The target is an endonuclease domain-containing protein from Phascolarctobacterium, possibly a single domain of it: MSTKILYNGQNKENARYLRKNMTRQERKIWYDFLRNHKYKWYRQRRIGNYIVDFYCDKLHLVIEIDGGQHYEERQKAYDEERTKMLNNNGIEVIRIANNEVDRNLLGVCQYLELRIENMQ

The starting binder is a nanobody (VHH): EVQLVESGGGLVQPGGSLTLSCAASGFTSGINAWAWYRQAPGKKRELVAGVFSSGSTEYMDSVKGRFTISRDNAKNSVYLQMNSLRAEDTAVYYCAAASSSRTSKGYWGQGTLVTVSS

Predicted structure:
């Protein structure tokens, strides 16, 4: 029997689950920074066959919070394939470690603004 | 007034090395993160490397293994050690900083030119 992942249907269900089960670090970034940002951001956005933590269409920018608890065993290979697909489509990826969010949320947000400022 | 001043640029042969330095003055609080950017003629300014207060780093793919970013908090400084330089590394290099102040914009230096000849 093929262990084929169901197209569209599986990704939609995974996206709904992830939005309901955002990690603490993802919630900090969303509620303290991205939700009210001057650009429109999407949480747990599907791009191709992958689901990304945060996406801004205007900037062609993905923000990933490394080490989300709900992705533990699949993250290494999945992250590599996801990053390659995103880069091939002209989408830049910024990856922030969970511990940086926990230690210094303000600093993470300021770094992200610095990176975004360069893209404008 | 916060100021970032780069130094260490110059002319170097392919395969050579340079160390860039950037010092910050005028800050009343710590610097949360530093970055080096570069801009080659006719190209957009791009991230080269970044470093957080924890020491965690990121690098653009083409410089991994050749460049090393480091910070010295006591001197309010950031460094970029560039080894195995190539012609495509020729650019104006800019130091950038994210302060713990509540500004929404980063601070930028005026840049230092690195030329890798032939």
């Amino acid at each position: 029997m093929s262990t084929k992942i169901l197209y569209n249907g599986q990704n939609k269900e995974n996206a709904r689950y992830l939005r309901k089960n955002m990690t603490r670090q993802e919630r900090k970034i969303w509620y303290d920074f991205l939700r009210n940002h001057k650009y429109k951001w999407y949480r747990q956005r599907r791009i191709g066959n992958y689901i990304v933590d945060f996406y801004c269409d205007k900037l062609h920018l993905v923000i990933e919070i490394d080490g989300g608890q709900h992705y533990e065993e699949r993250q290494k290979a999945y992250d590599e394939e996801r990053t390659k697909m995103l880069n091939n489509n002209g989408i830049e990826v910024i990856r922030i470690a969970n511990n940086e969010v926990d230690r210094n949320l303000l600093g993470v947000c300021q770094y992200l603004e610095l990176r975004i400022e360069n893209m404008q | 007034e916060v100021q970032l001043v780069e130094s260490g640029g110059g002319l170097v042969q392919p395969g050579g090395s340079l160390t860039l330095s950037c010092a910050a003055s005028g800050f009343t609080s710590g610097i949360n993160a530093w970055a080096w950017y570069r801009q080659a003629p006719g190209k957009k300014r791009e991230l080269v490397a970044g470093v957080f207060s924890s020491g965690s780093t990121e690098y653009m793919d083409s410089v991994k293994g050749r460049f090393t970013i480091s910070r010295d908090n006591a001197k309010n400084s950031v460094y970029l050690q560039m080894n195995s330089l190539r012609a495509e590394d020729t650019a104006v290099y800019y130091c950038a900083a994210a302060s713990s102040s509540r500004t929404s914009k980063g601070y930028w230096g005026q840049g230092t030119l690195v030329t890798v000849s032939s």

The site is largely helical. Target E100 and R103 meet the nanobody's CDR2 loop, while target N104, G107, Q110 and Y111 meet CDR1. CDR3 reaches target Q110, L114 and E117, and framework residues rest against target L114, R115 and N118. Numbering is sequential along each chain and follows no antibody scheme.

All structures and binding effects described here are computed, and none is measured. Each variant is built on the working design, the best so far, and replaces it only if predicted to bind better.

The variant with G to L at position 50 has a predicted grip on the target that is looser than before. Binder G50, in CDR2, only grazes target Y111, and the leucine variant cannot be placed reliably on the target. There may be too little room beside that ring for a bulky side chain.

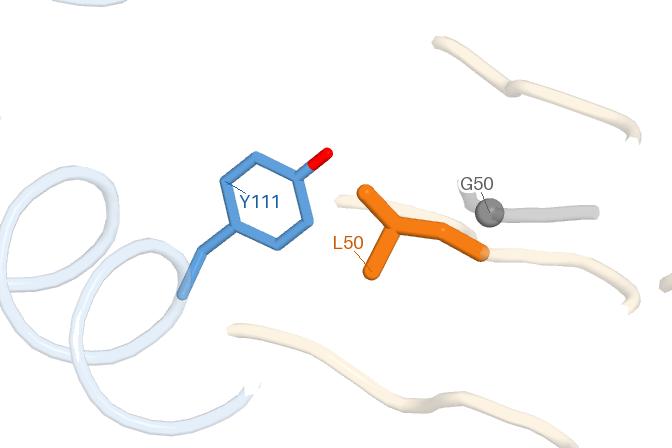
G to L at position 50 is shown beside target Y111, with the old residue gray, the new side chain orange and the target blue. Only one of the repeated predictions is pictured each time, with dashes for its possible hydrogen bonds; some don't hold up in repeat predictions, and the text doesn't count them.

What is modeled next is N to W at position 32 with R to Q at position 102, and the pair appears to impair binding. Binder N32, in CDR1, hydrogen-bonds to target N104 and Q110 and lies against G107, whereas binder R102, in CDR3, hardly reaches target Q110. No dependable complex emerges. Losing the asparagine's bonds is a plausible cause, though the two effects cannot be separated.

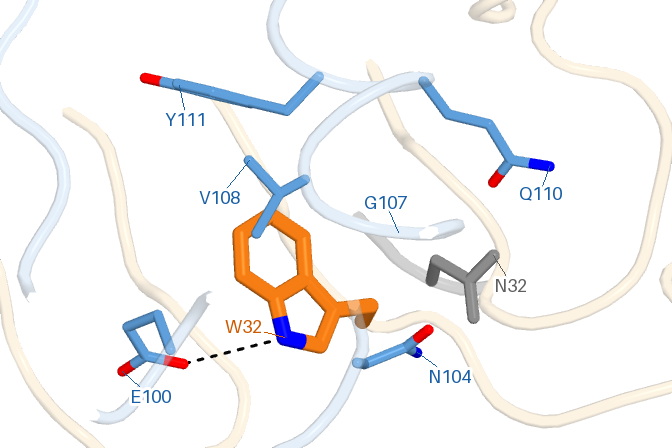
N to W at position 32 is shown among target N104, G107, Q110 and Y111.

Were the binder to take on E to V at position 58, the expected result would be weaker binding. Binder E58, in CDR2, forms a salt bridge with target R115 and both hydrogen-bonds to and rests on target Y111. The variant's position is uncertain, but valine can supply neither polar interaction, which probably accounts for the loss.

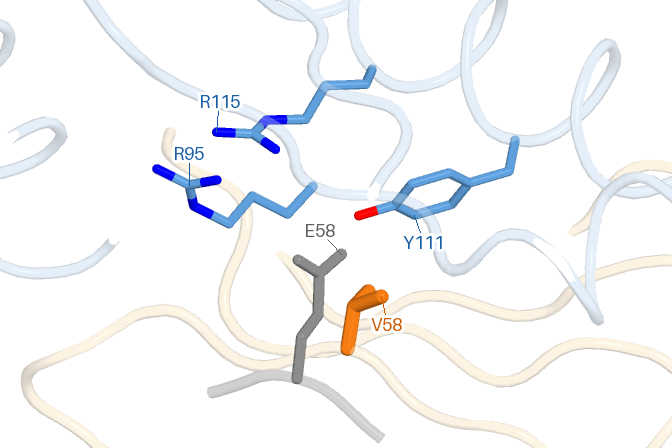
E to V at position 58 is shown with target R95, Y111 and R115.

With A to V at position 98, the modeled grip is far tighter than before. This CDR3 alanine contacts target Q110, and valine keeps that contact while reaching target L114. Its extra methyl groups likely fill space against the helix. Elsewhere, binder F52 gains contact with target I96, while hydrogen bonds disappear between binder S56 and target E100, along with the backbone bonds linking binder R45 to target N118 and binder G106 to target E117. Better packing seems to outweigh these losses, and the variant becomes the working design.

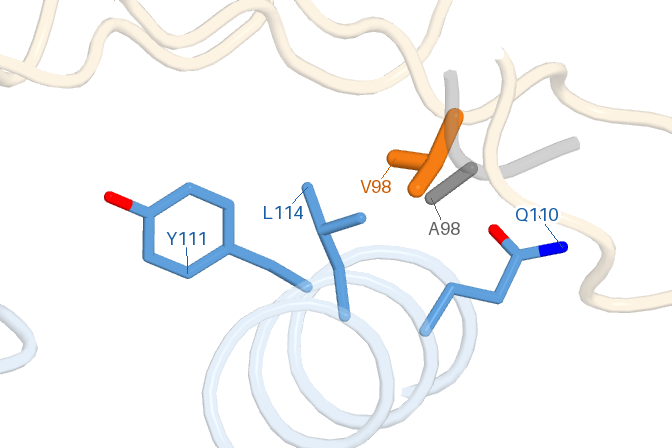
A to V at position 98 is shown against target Q110, Y111 and L114.

Modeling N to L at position 32 suggests severely impaired binding. Leucine still lies against target G107 and adds contact with L106, but the hydrogen bonds to target N104 and Q110 are gone. Since the two side chains are similar in size, the polar amide appears to be what matters.

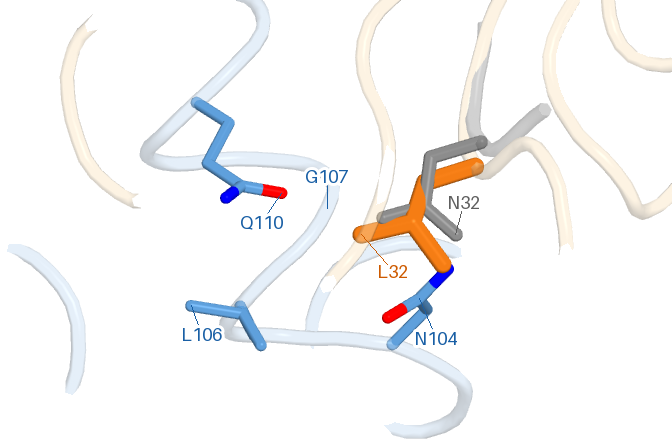
N to L at position 32 is shown with target N104, L106, G107 and Q110.

Were the binder to adopt S to G at position 53 and G to D at position 106, the predicted result would be a large loss of binding. Binder S53, in CDR2, only brushes target E100 and N104, as binder G106, in CDR3, does target L114. These faint contacts explain little, and the variant has no trustworthy placement. Aspartate might be repelled by target E113 and E117, or glycine might loosen CDR2.

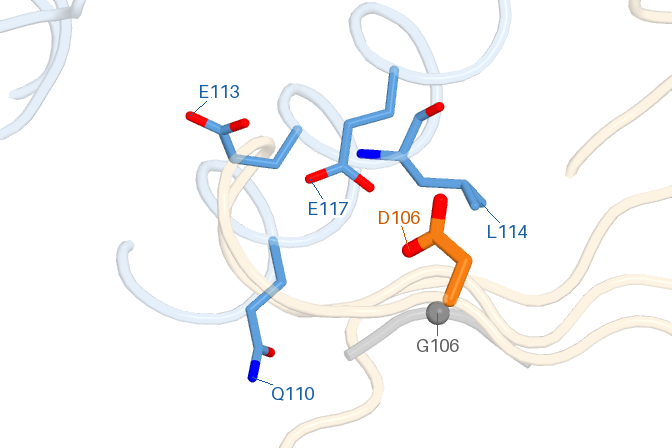
G to D at position 106 is overlaid on the working design's pose, near target Q110, E113, L114 and E117.

The variant with S to K at position 99 and G to I at position 106 has a far looser computed grip. The backbone hydrogen bond from binder S99, in CDR3, to target Q110 gives way to a glancing contact, and binder N32 also loses its bond to that glutamine. There are gains: binder I106 and Y37 meet target L114, binder V98 meets target Y111, and binder S100 hydrogen-bonds to target N104. They apparently cannot repay the disruption around target Q110, though neither substitution can be blamed alone.

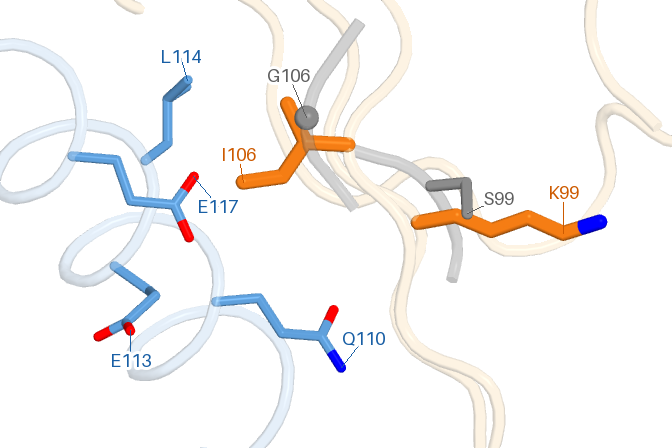
S to K at position 99 and G to I at position 106 are shown with target Q110, E113, L114 and E117.

In the next model, N to S at position 32 joins A to K at position 96, and binding appears greatly impaired. No clear bound arrangement is found. Serine may be too short to bridge target N104 and Q110 as asparagine does, while lysine puts a long, charged chain where binder A96, in CDR3, fits against nonpolar target L114.

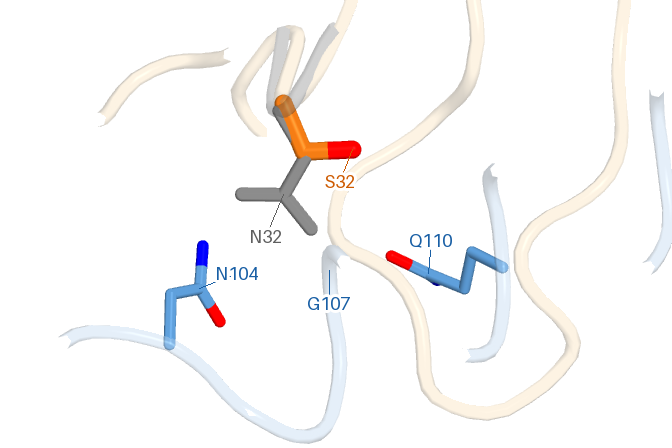
N to S at position 32 is overlaid on the working design's pose, beside target N104, G107 and Q110.

Taking on A to Y at position 35 and F to L at position 52 would be expected to weaken binding sharply. Binder A35, in CDR1, scarcely meets target Y111, while binder F52, in CDR2, spreads across target I96, E100, V108 and Y111. The new contacts are unresolved. Tyrosine could crowd the interface, and leucine could cover less of that mostly hydrophobic patch.

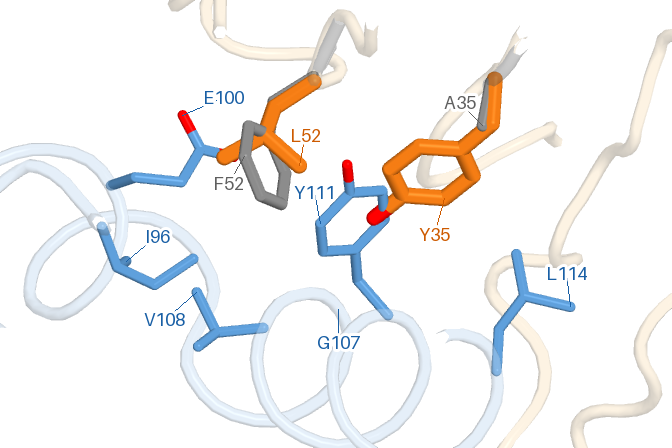
A to Y at position 35 and F to L at position 52 are overlaid on the working design's pose, near target I96, V108, Y111 and L114.

With F to L at position 52 and E to G at position 58, the predicted grip is far looser. The variant, which cannot be positioned with confidence, lacks both the aromatic ring and the carboxylate that engage target Y111. It also cannot form the salt bridge to target R115. Either substitution could be responsible.

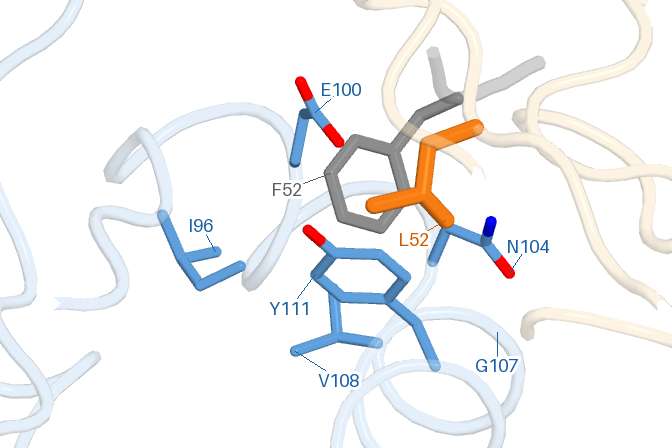
F to L at position 52 is shown with target I96, E100, V108 and Y111.

What is modeled in this case is S to D at position 54, and it appears to impair binding greatly. Binder S54, in CDR2, hydrogen-bonds to target E100 and leans on R103. No reliable structure results, but a negative charge beside target E100 is likely to be repelled, despite the nearby arginine.

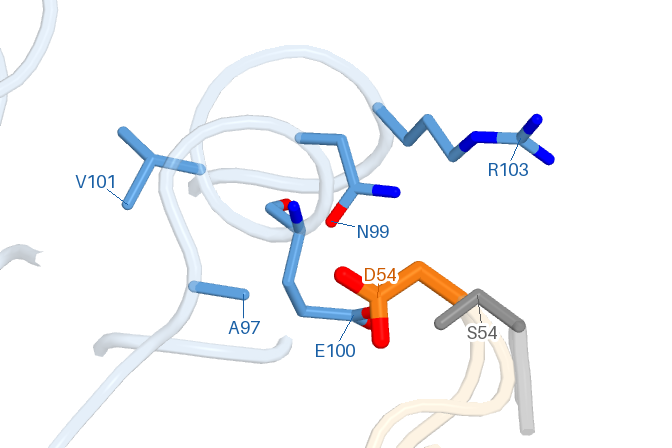
S to D at position 54 is overlaid on the working design's pose, near target N99, E100 and R103.

Were the binder to carry S to M at position 56, the computed result would be reduced binding. This CDR2 serine sits at the edge of contact with target A97 and E100, and methionine settles against that glutamate. Covering a charged group with a nonpolar chain may cost more than the added contact returns.

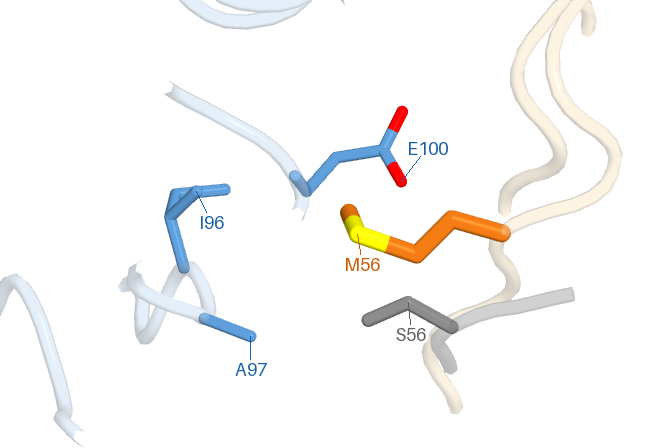
S to M at position 56 is shown with target I96, A97 and E100.

The variant with S to A at position 104 is predicted to hold the target more loosely. In this CDR3 position, serine and alanine alike only skim target Q110, so the contacts do not explain the difference.

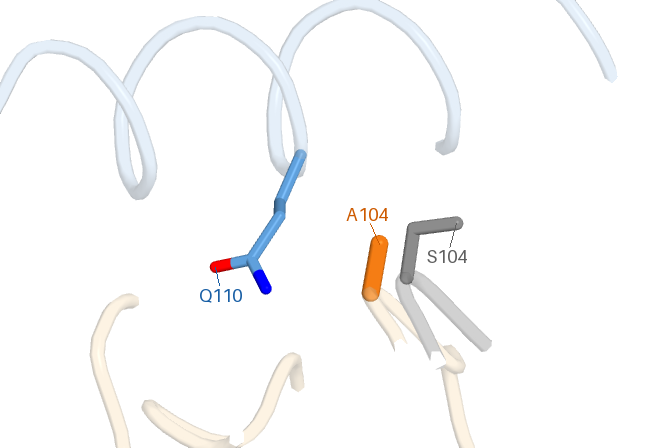
S to A at position 104 is shown beside target Q110.

When F to L at position 52 is modeled with V to A at position 98, binding appears much weaker. The bound geometry is left in doubt. Returning to alanine undoes the favorable substitution that reaches target L114, which may suffice as an explanation. Any further cost of removing the ring from target I96, V108 and Y111 is not isolated.

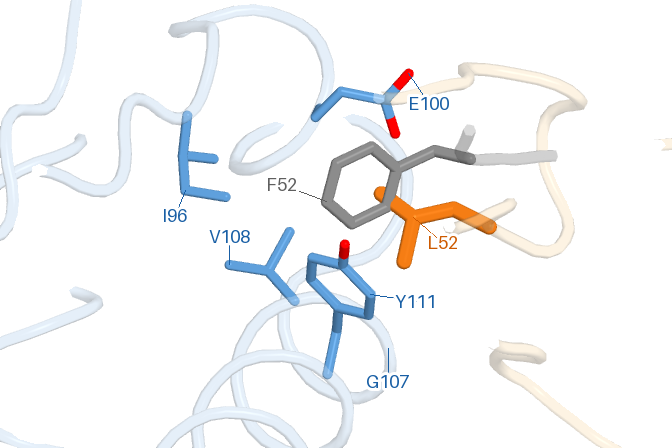
F to L at position 52 is shown among target I96, E100, G107, V108 and Y111.

Were the binder to take on S to G at position 56 and G to P at position 106, the predicted result would be improved binding. Both positions move from marginal to definite contact: binder G56 makes a backbone hydrogen bond to target E100, and binder P106 rests on target L114. Binder Y37 also reaches that leucine, and binder R102 meets target L106. Glycine may let the CDR2 backbone approach more closely, and proline may stiffen CDR3 while adding nonpolar surface. Their shares are unknown, and both enter the working design.

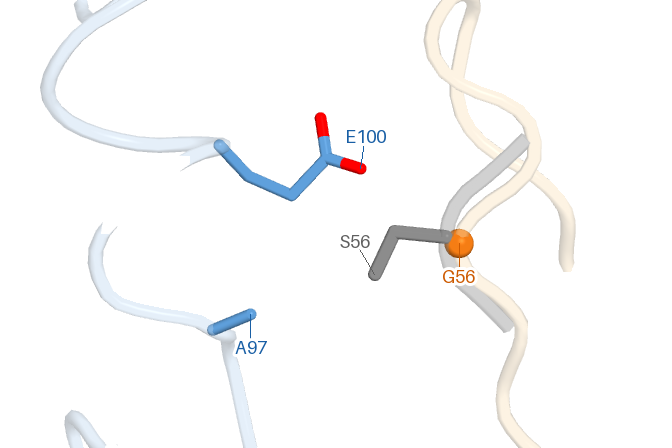
S to G at position 56 is shown with target A97 and E100.

The variant with F to Y at position 52 and A to R at position 96 has a far looser modeled grip. It finds no convincing position on the target. Tyrosine brings a hydroxyl toward the patch around target I96 and V108, and arginine brings bulk and charge where alanine meets target L114. Either may be hard to bury.

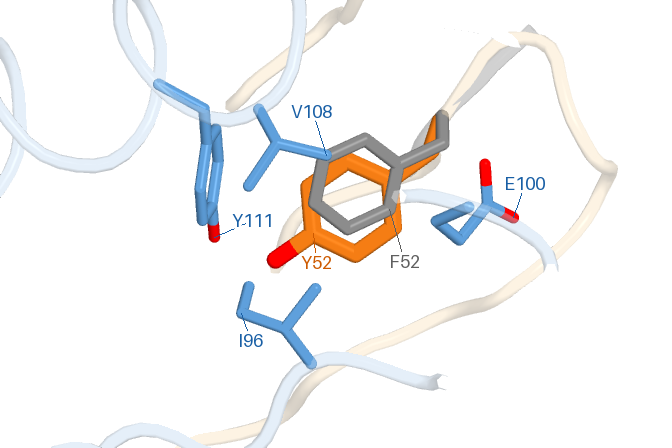
F to Y at position 52 is overlaid on the working design's pose, with target I96, E100, V108 and Y111.

Modeled alone, V to Y at position 98 appears to impair binding severely. In the working design the valine sits against target Q110, and with tyrosine the complex is poorly defined. Taken with the alanine result, this suggests a space of limited size, which alanine underfills and tyrosine overfills.

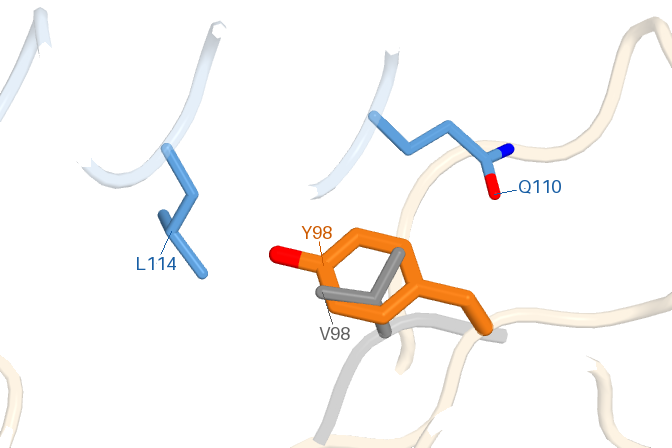
V to Y at position 98 is shown with target Q110 and L114.

Were the binder to adopt S to A at position 54, the expected result would be an improvement in binding. Serine's side-chain hydrogen bond to target E100 is replaced by a backbone one, and alanine lies against both target E100 and R103. Binder S53 and G55 gain backbone bonds to the same glutamate, and S53 also bonds to target N104. Removing the hydroxyl seems to let the loop close around the carboxylate, a setting in which aspartate would be unwelcome. The substitution joins the working design.

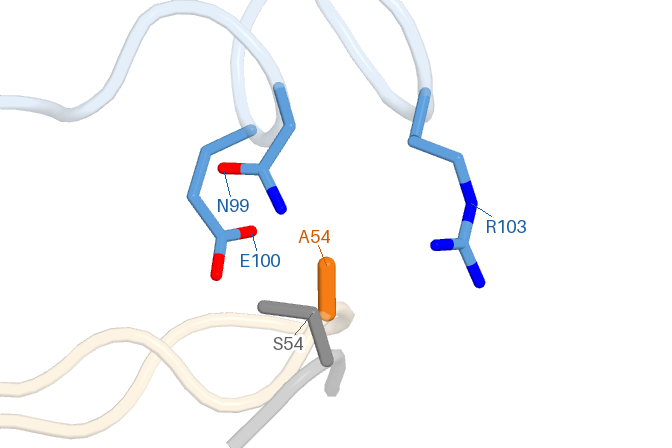
S to A at position 54 is shown with target N99, E100 and R103.

The best design overall, predicted to bind far better than the start, carries A54, G56, V98 and P106: EVQLVESGGGLVQPGGSLTLSCAASGFTSGINAWAWYRQAPGKKRELVAGVFSAGGTEYMDSVKGRFTISRDNAKNSVYLQMNSLRAEDTAVYYCAAVSSSRTSKPYWGQGTLVTVSS

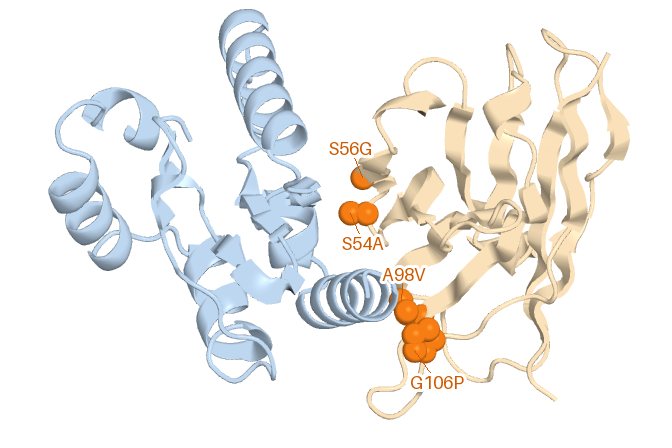
The whole final complex is shown with the target pale blue, the binder pale orange and the side chains that differ from the start as orange spheres.

The predictions favor a binder that fits compact nonpolar residues against target L114: alanine at position 96, valine at 98 and proline at 106, flanked by framework Y37 and W108. Around target E100 they favor small, uncharged CDR2 residues that leave the backbone free to hydrogen-bond, namely alanine at 54 and glycine at 56, although G56 and P106 are supported only as a pair.

They also favor keeping the polar anchors: binder N32 for target N104 and Q110, the backbone bonds of binder S99 and S101 to target Q110, and binder E58 for target Y111 and R115. Binder F52 appears suited to target I96 and Y111, though it is never varied alone. The changes to avoid are bulky side chains at binder positions 50, 56 and 98, an acid at 54, nonpolar replacements at 32 and 58, and probably long, charged residues at 96.